# Heavy- and light-chain edits at the tryptophan synthase subunit alpha interface

## Sequences and site

The target was tryptophan synthase subunit alpha from Morganellaceae; the sequence used may be a single domain of it. The binder was an antibody Fv, numbered sequentially along each chain.

Target sequence: MKIVYRSEGDLDVIELTYSIFELDKIKFAMQAVRRVADIKIETYGFIFKRMVITGTPEQIKIAGKALARRYTH

Starting design: VH: EVQLQQSGPGLVKPSQTLSLTCAISGDSSSVILVEWNWIRQSPSRGLEWLGRTFDDDEWENDYAVSVKSRITINPDTSKNQFSLQLNSVTPEDTAVYYCARREIKMGPGRFVVEGMVWGQGTMVTVSS VL: QAVVTQPASVSGSPGQSITISCTGTSSDIGDDNYVSWYQQHPGKAPKLIIYENSYRPSGISYRFSGSKSGNTASLTISGLQAEDEANYYCSSWNGGRSFGGGTKVTVL

Backbone model:
């Protein structure tokens, strides 16, 4: 699984590249991401997926924190 | 950047409580997760992780099994500090004690950028 | 609690490459366990040099590289320099953080 972060003008982006077999690794984090008001989530691909999460810097900080919790171990 | 300054007594009698404080100074940008650790080091045991707490809206604690019944780690965000309390110490608790701050940032291109800063260490002797 | 095992010492000449191993069980160093490496000079606190098996924190020389294969993690120091003489510790998480016993690197 690859996760990258970038700024695009006034918005920030988190992009995940993963296989369908890696979904269990992020499912709890994505529950928290989906609760962020007005955050945009776009998913592309079939077996090899690309998820693009777009929002304000503040929204993306919240999403990033949820995704980063898996790295605390 | 960020610096950690430790304080606390160097000598503690058996059965007493060891209390250490770690003060944080400086700043770091783009931090999304902060982890506060206590680690100790002795010639007989080497490096030993004691426990951690997360800098989150609600602080969560993990403690090493070997000390879980005796340890408390307390954050004090208003003073930019965190503390260790280790109850009922014995001579086997003699070690150099370190606080350490682990941070996770979102970096351009790469999502996870990790850094870690350690305090200077406090020699603690447990003796009658 | 987890046990990760390192050699007691490794030595090399200036300019050479050396490698330090860190071995555990599949529950200590497996596919889902991240390994970190720390450098400690005498009288000083440890310093993080590798996280997430292979990544360097800011300010860490590219001469330090990490890898993991099977149940063994490796730290490689290329272009060995006198300042690399220190103790090196691996670390992993399995219900708590565990450190290896340390490896003393000697520069000949």
């Amino acid at each position: 699984m690859k996760i990258v972060y970038r700024s695009e003008g006034d918005l920030d982006v988190i992009e995940l590249t993963y296989s369908i077999f890696e979904l269990d690794k992020i499912k709890f984090a994505m529950q928290a991401v989906r609760r962020v008001a007005d955050i945009k989530i776009e998913t592309y691909g079939f077996i090899f997926k690309r998820m693009v999460i777009t929002g304000t810097p503040e929204q993306i900080k919240i999403a990033g924190k949820a995704l980063a919790r898996r790295y605390t171990h | 950047e960020v610096q950690l300054q430790q304080s606390g007594p160097g000598l503690v009698k058996p059965s007493q409580t060891l209390s250490l404080t770690c003060a944080i100074s400086g700043d770091s940008s783009s931090v999304i997760l902060v982890e506060w650790n206590w680690i100790r080091q002795s010639p007989s045991r080497g490096l030993e992780w004691l426990g951690r707490t997360f800098d989150d809206d609600e602080w969560e604690n993990d403690y090493a099994v070997s000390v879980k019944s005796r340890i408390t780690i307390n954050p004090d965000t208003s003073k930019n500090q965190f503390s260790l309390q280790l109850n009922s110490v014995t001579p086997e608790d003699t070690a150099v004690y370190y606080c350490a701050r682990r941070e996770i940032k979102m970096g351009p291109g790469r999502f996870v950028v990790e850094g870690m800063v350690w305090g200077q260490g406090t020699m603690v002797t447990v003796s009658s | 609690q987890a046990v990760v095992t390192q050699p007691a010492s490794v030595s090399g000449s200036p300019g050479q490459s050396i490698t330090i191993s860190c071995t555990g069980t599949s529950s200590d160093i497996g596919d889902d366990n991240y390994v970190s490496w720390y450098q400690q000079h005498p009288g000083k606190a440890p310093k993080l040099i590798i996280y997430e098996n292979s990544y360097r924190p800011s300010g860490i020389s590219y001469r330090f590289s990490g890898s993991k294969s099977g149940n063994t993690a490796s730290l490689t120091i290329s272009g060995l320099q006198a300042e690399d003489e220190a103790n090196y510790y691996c670390s992993s998480w399995n219900g708590g953080r565990s450190f290896g016993g340390g490896t003393k690197v000697t520069v000949l």

Structures and binding outcomes alike were calculated, not measured.

The site combined a target helix running from about Ile60 to Thr72, a strand at Ile3 to Tyr5, and the chain end at His73. It offered greasy patches (Ile3, Leu67, Ala68), an aromatic ring (Tyr71) and several positive charges (Lys25, Lys61, Lys65, Arg69, Arg70). In the starting design, heavy-chain Phe111 covered much of the greasy patch, heavy-chain Ile32 and Leu33 lay along the helix, and light-chain Asp32 formed a salt bridge with target Lys25.

## Heavy-chain CDR-H3 beside the strand, and the loop edges

Step 1 combined heavy-chain edits G109K and V112Y: by prediction, a worse binder. The current lead stayed the starting design. Its Gly109 paired backbone to backbone with target Tyr5, and its Val112 packed against target Tyr71. Neither replacement was placed with confidence. Both side chains are larger than those they replaced, so crowding is a plausible cause, but the two edits were not separated.

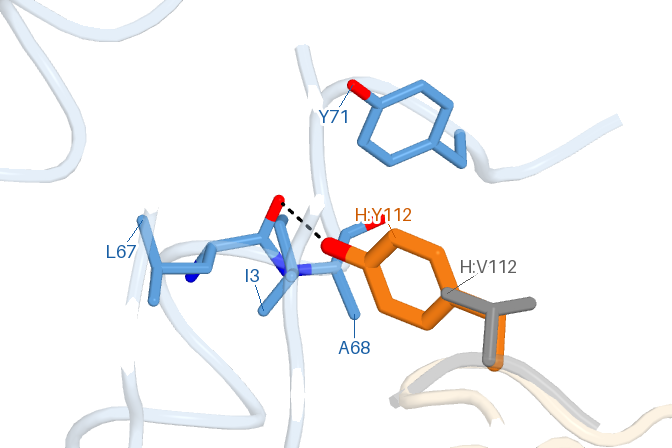
Heavy-chain V112Y near target Ile3, Leu67, Ala68 and Tyr71, with the old side chain in gray, the new one in orange and the target's residues in blue. Dashes in these pictures mark polar contacts in a single prediction; the text goes by what most predictions agree on, which may be fewer bonds.

Step 2 combined heavy-chain edits D56E and R102E. When it came to this pair, predicted binding to the target got much worse, and the current lead was kept. Asp56 had formed a salt bridge with target Arg69, while the Arg102 side chain had hydrogen-bonded to the backbone of target Tyr71 and Thr72. The modelled contacts of both replacements were uncertain. D56E preserved the negative charge, whereas R102E reversed a positive one, perhaps the more disruptive change.

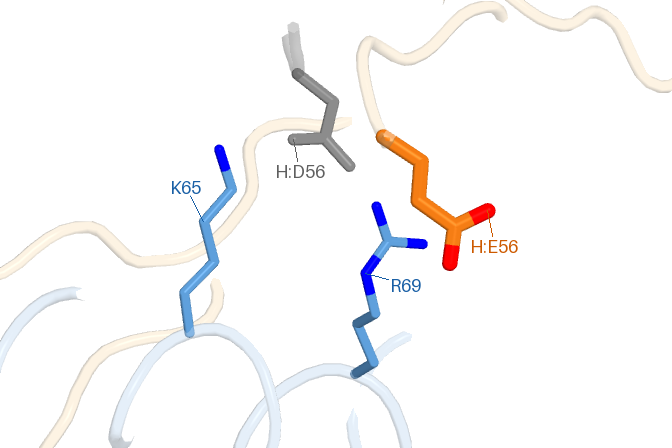
Heavy-chain D56E, laid onto the earlier design's pose, near target Lys65 and Arg69.

Step 3 combined heavy-chain G109I with light-chain R97Y. As a result of these edits, predicted affinity toward the target was lost, and the current lead stood. Gly109 again gave up its place beside target Tyr5, this time to a branched, greasy side chain. Light-chain Arg97 had only grazed target Thr72 and His73. With no reliable placement for either new residue, the cause stayed open; added bulk at position 109 is one candidate.

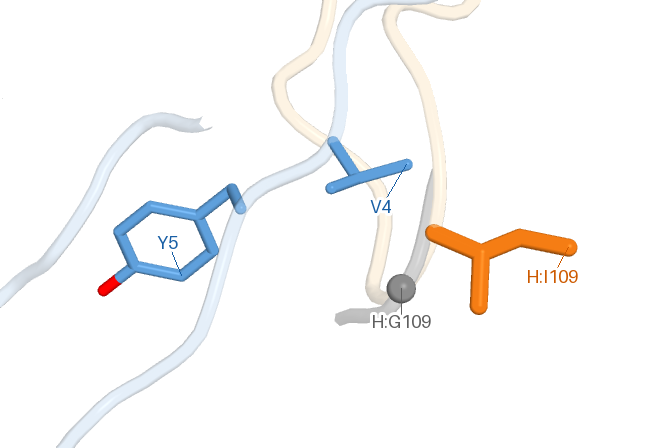
Heavy-chain G109I near target Val4 and Tyr5.

## Heavy-chain CDR-H2 and CDR-H1 along the helix

Step 4 combined heavy-chain edits D56Y and D57W. The model's guess was that D56Y and D57W together strengthened binding, and this design became the current lead. The salt bridge from Asp56 to target Arg69 disappeared. In its place, the Tyr56 side chain hydrogen-bonded to the backbone of target Lys65 and Ala66 and packed against both residues and Arg69. Trp57 covered Lys65 and Ala66, where Asp57 had only grazed Lys65. Heavy-chain Phe54 also gained packing on Arg69. The larger aromatic surfaces probably helped, though their shares are unknown.

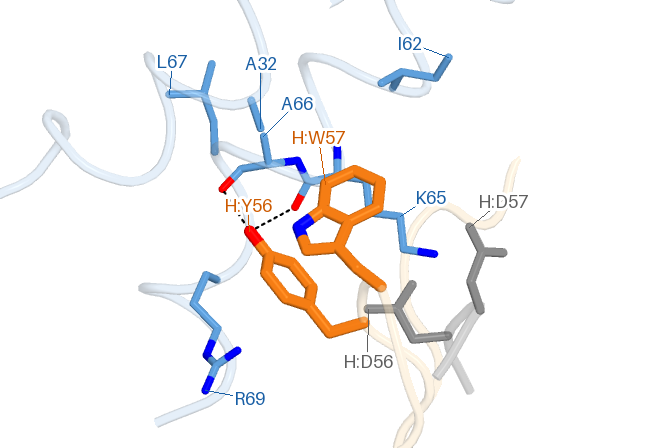
Heavy-chain D56Y and D57W, with the old binder laid onto the new pose, near target Ala32, Ile62, Lys65, Ala66, Leu67 and Arg69.

Step 5 combined heavy-chain edits I32D and Y56I: a much worse binder, as predicted. The current lead was unchanged. Ile32 had packed against target Lys61, Gly64 and Lys65, and Tyr56 had supplied the hydrogen bonds and packing just described. Isoleucine has no hydroxyl group with which to replace those hydrogen bonds, which may have contributed. The replacements' own contacts could not be modelled reliably.

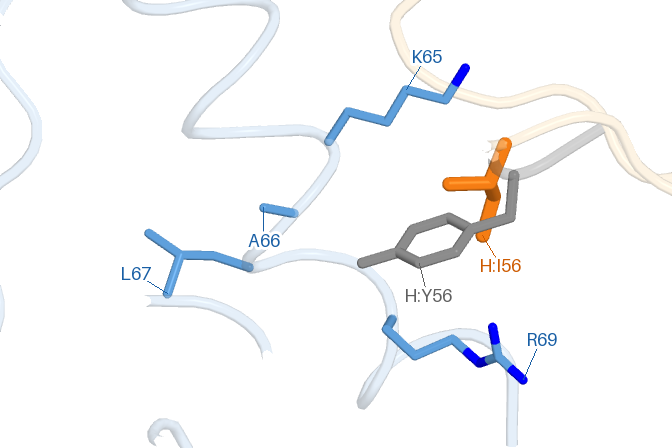
Heavy-chain Y56I, laid onto the earlier design's pose, near target Lys65, Ala66, Leu67 and Arg69.

Step 6 combined heavy-chain edits I32N and E35T. With this pair, predicted binding to the target got much worse, and the current lead was retained. Ile32 was again removed from its packing against Lys61, Gly64 and Lys65, while Glu35 had made only slight contact with target Thr72. Polar asparagine is a poor substitute for a greasy side chain, a likely part of the loss. The new interface was not confidently modelled.

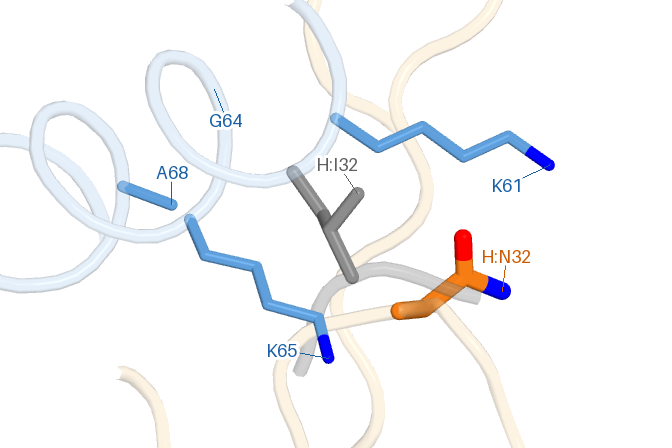
Heavy-chain I32N near target Lys61, Gly64, Lys65 and Ala68.

Step 7 combined heavy-chain edits W57H and R102L. As a result, a large amount of predicted affinity was lost, and the current lead did not change. Trp57 had packed against target Lys65 and Ala66; histidine is smaller and more polar. Arg102 had hydrogen-bonded through its side chain to the backbone of Tyr71 and Thr72, which leucine cannot do. Either loss could have mattered, and the uncertain model did not distinguish them.

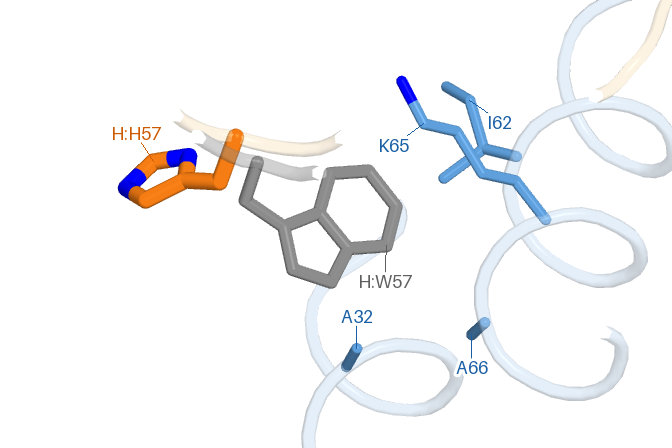
Heavy-chain W57H, laid onto the earlier design's pose, near target Ala32, Ile62, Lys65 and Ala66.

## Heavy-chain CDR-H3 over the greasy patch

Step 8 combined heavy-chain edits G107M and F111N. The modelling suggested that G107M and F111N together weakened binding severely, so the current lead stayed in place. Met107 grazed target Tyr5 much as Gly107 had. Phe111, however, had packed against target Ile3, Gly64, Leu67, Ala68 and Tyr71, whereas Asn111 packed only against Lys2. Heavy-chain Ile32 also lost its packing on Lys61 and Lys65. The likeliest reason is that small, polar asparagine left the greasy patch uncovered.

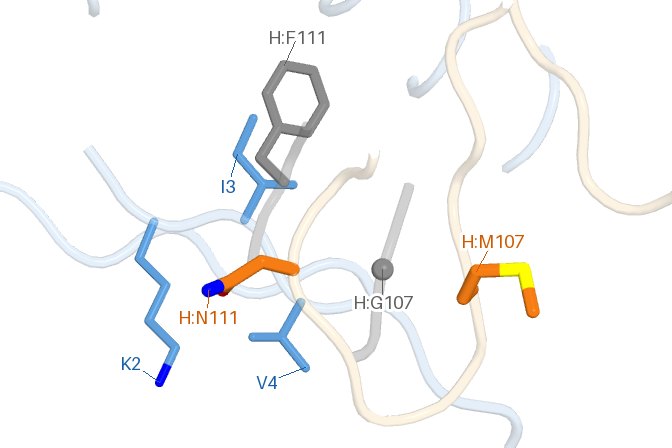
Heavy-chain F111N and G107M, with the old binder laid onto the new pose, near target Lys2, Ile3 and Val4.

## Heavy-chain CDR-H1 and its neighbors near the chain end

Step 9 combined heavy-chain edits E35Y and G107W: a better binder, according to the prediction. This design became the current lead. Glu35 had only grazed target Thr72; Tyr35 hydrogen-bonded to that residue, including its backbone, and packed against Thr72 and His73. Trp107 still made only slight contact with Tyr5. Heavy-chain Arg52 exchanged its hydrogen bond to the backbone of Thr72 for one to the backbone of His73. Tyr35's larger contact surface offers a plausible reason, but G107W was not tested separately.

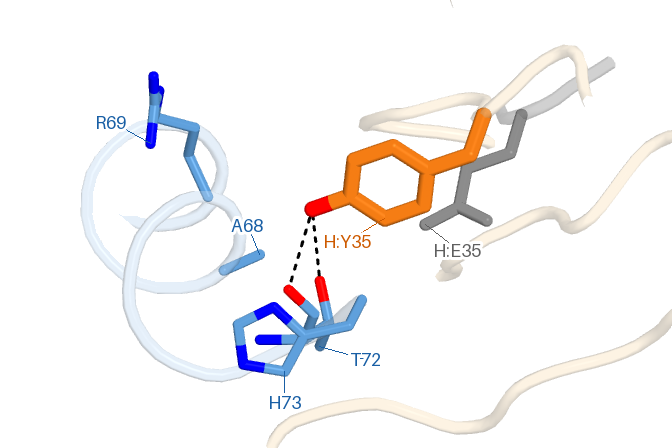
Heavy-chain E35Y near target Ala68, Arg69, Thr72 and His73.

Step 10 combined heavy-chain edits Y35F and F54L. For this pair, predicted binding to the target stayed about where it was, and the current lead was kept. Phe35 lost the hydrogen bonds to Thr72 but still packed against Thr72 and His73. Leu54 still packed against Arg69, as Phe54 had. The retained greasy contacts may explain the small net effect, although offsetting effects cannot be excluded.

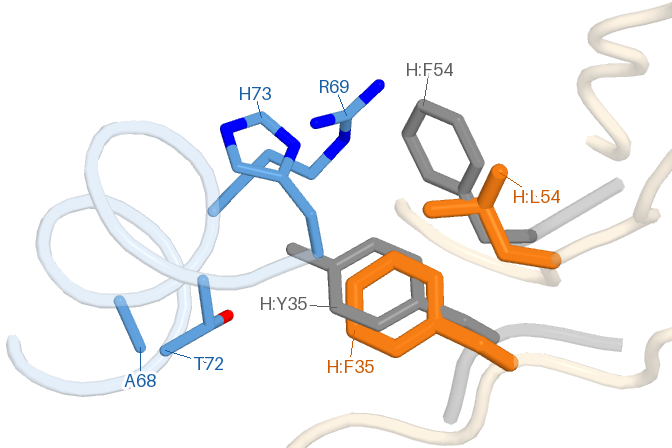
Heavy-chain Y35F and F54L near target Ala68, Arg69, Thr72 and His73.

Step 11 combined heavy-chain L33W with light-chain D32G. As a result of these edits, predicted affinity toward the target was lost, and the current lead stood. Leu33 had packed against target Ala68 and Arg69; Trp33 packed against Lys65 and Arg69 instead. Light-chain Gly32 has no side chain to reach Lys25, so the salt bridge formed by Asp32 vanished. That may have contributed, but the effect of L33W was not isolated.

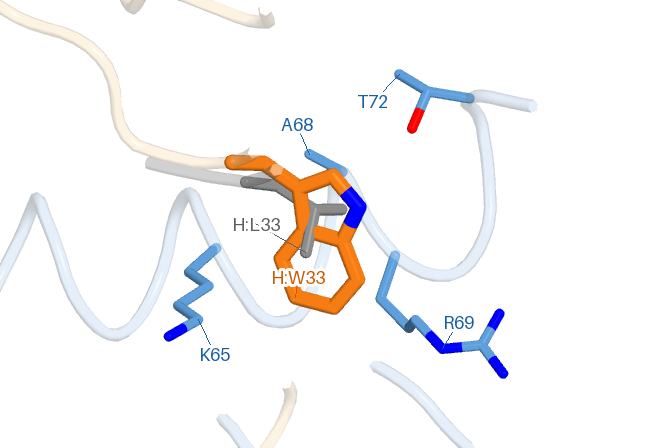
Heavy-chain L33W near target Lys65, Ala68, Arg69 and Thr72.

Step 12 combined heavy-chain edits Y35T and M106W. The model's guess was that this pair weakened binding greatly, and the current lead was unchanged. Thr35 kept packing against Thr72 but lost its predecessor's hydrogen bonds and its contact with His73. Met106 had packed against target Tyr5, Ile14 and Gly64; Trp106 packed against Ile3, Val4 and Tyr5. Tryptophan's bulk may have suited this spot poorly.

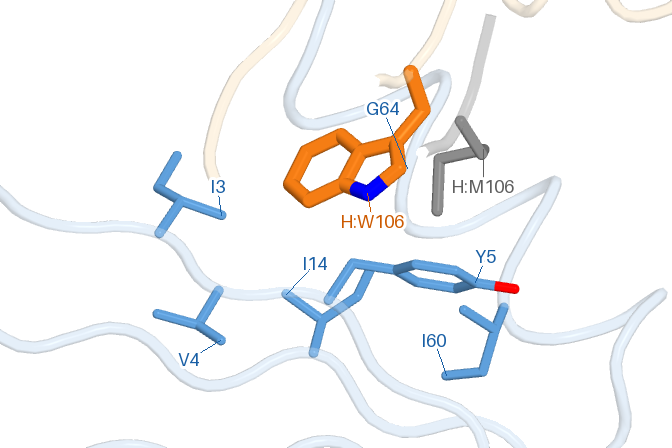
Heavy-chain M106W near target Ile3, Val4, Tyr5, Ile14, Ile60 and Gly64.

Step 13 combined heavy-chain edits Y35T and M106L: a better binder, in the model's estimate. This design became the current lead. Thr35 again packed only against Thr72, while Leu106 packed against Tyr5, Ile60 and Lys61. The Arg52 side chain regained a hydrogen bond to the backbone of Thr72. Because step 12 shared Y35T, the comparison isolates position 106: with Thr35 present, leucine was favored over tryptophan, probably because it is smaller.

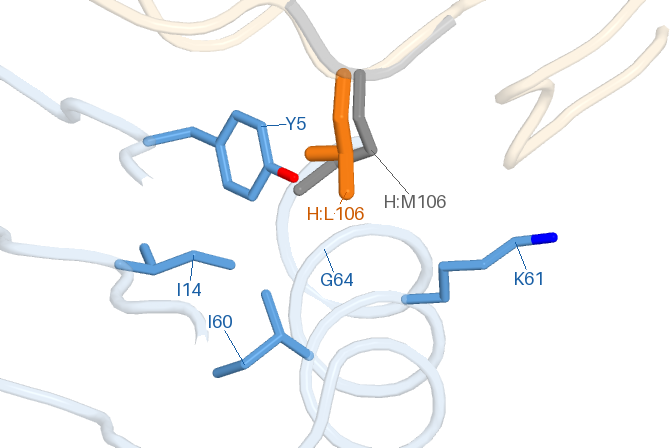
Heavy-chain M106L near target Tyr5, Ile14, Ile60, Lys61 and Gly64.

## Both chains around the edge of the site

Step 14 combined heavy-chain edits W57D and R102E. With these edits, predicted binding to the target got much worse, and the current lead was retained. Trp57 had packed against target Ala32, Ile62, Lys65 and Ala66, a broad surface that small, charged aspartate could hardly replace. Arg102 had no steady target contact in this lead, so the contacts do not reveal what R102E contributed.

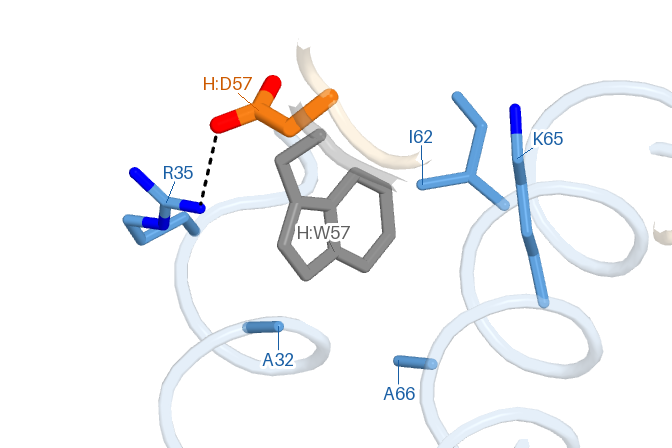
Heavy-chain W57D near target Ala32, Arg35, Ile62, Lys65 and Ala66.

Step 15 combined heavy-chain G109L with light-chain R97S. As a result, much of the predicted affinity was lost, and the current lead did not change. Gly109 had kept its backbone pairing with target Tyr5, and the light-chain Arg97 side chain had hydrogen-bonded to the backbone of His73. Leucine added bulk at the first position, and serine shortened the reach at the second. Either could have contributed.

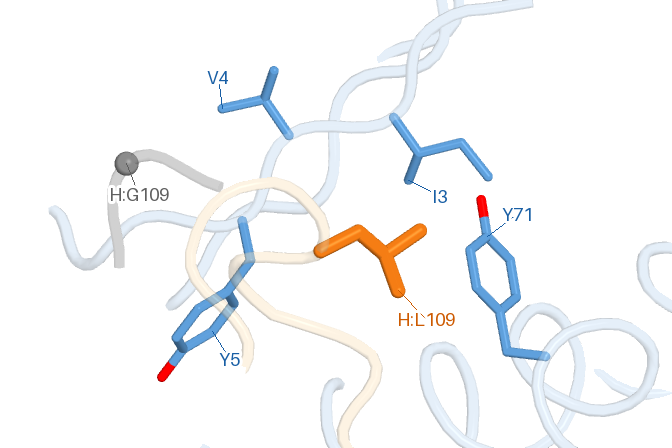
Heavy-chain G109L, laid onto the earlier design's pose, near target Ile3, Val4, Tyr5 and Tyr71.

Step 16 combined heavy-chain E114I with light-chain D32W. The modelling suggested that E114I and D32W together left binding about unchanged, so the current lead was kept. Ile114 grazed target Tyr71, as Glu114 had. Light-chain Trp32 replaced the salt bridge to Lys25 with packing against Lys25 and Arg70, which may have compensated for it.

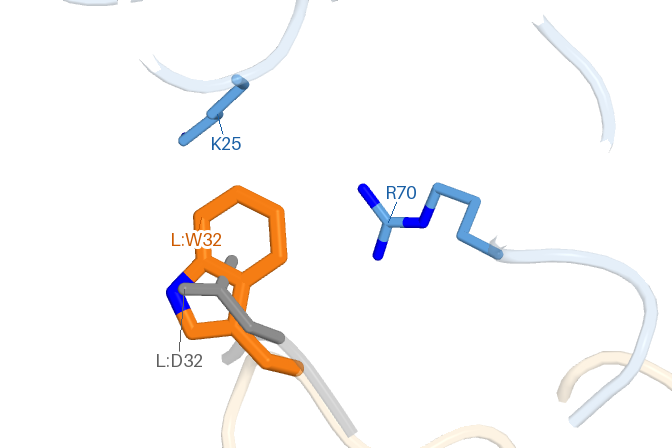
Light-chain D32W near target Lys25 and Arg70.

## The overall best design

The best design was the lead from step 13, predicted to bind far better than the starting design. It carried five heavy-chain changes: E35T, D56Y, D57W, M106L and G107W.

Final design: VH: EVQLQQSGPGLVKPSQTLSLTCAISGDSSSVILVTWNWIRQSPSRGLEWLGRTFDYWEWENDYAVSVKSRITINPDTSKNQFSLQLNSVTPEDTAVYYCARREIKLWPGRFVVEGMVWGQGTMVTVSS VL: QAVVTQPASVSGSPGQSITISCTGTSSDIGDDNYVSWYQQHPGKAPKLIIYENSYRPSGISYRFSGSKSGNTASLTISGLQAEDEANYYCSSWNGGRSFGGGTKVTVL

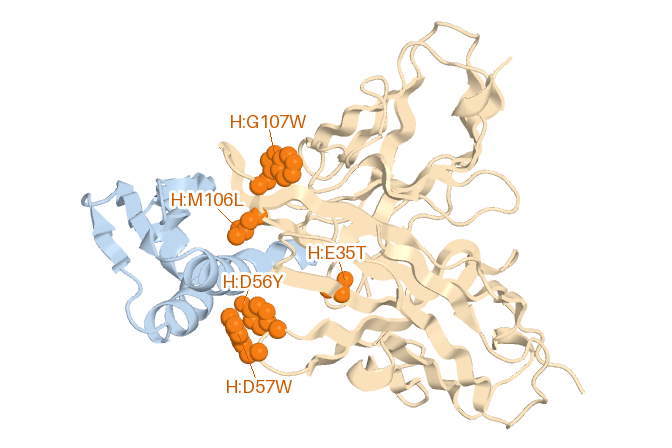
The whole final complex, with the target in pale blue, the binder in pale orange and the side chains that differ from the start as orange spheres.

## What this target wants from a binder

The predictions favor broad, mostly greasy coverage of the helix, anchored by close backbone pairing at the strand. In heavy-chain CDR-H2, they favor Tyr56 and Trp57 over the original aspartates. Histidine or aspartate at 57 appeared only in much weaker designs, though always beside a change at Arg102. Arg102 itself is best kept, for reasons the contacts only partly explain.

Heavy-chain Ile32 should stay greasy, since both polar replacements accompanied large losses. Phe111 should remain a large greasy residue over Ile3, Leu67 and Ala68. Position 106 favors leucine and disfavors tryptophan, the cleanest comparison available. Gly109 should stay glycine: lysine, isoleucine and leucine all came with losses, although never alone.

Heavy-chain position 35 looks more permissive, with threonine serving well beside Leu106. On the light chain, Asp32 can meet Lys25 by charge, and tryptophan may do so by packing; glycine offers neither. Keeping light-chain Arg97 is the cautious choice, because its replacements were tested only alongside changes at Gly109.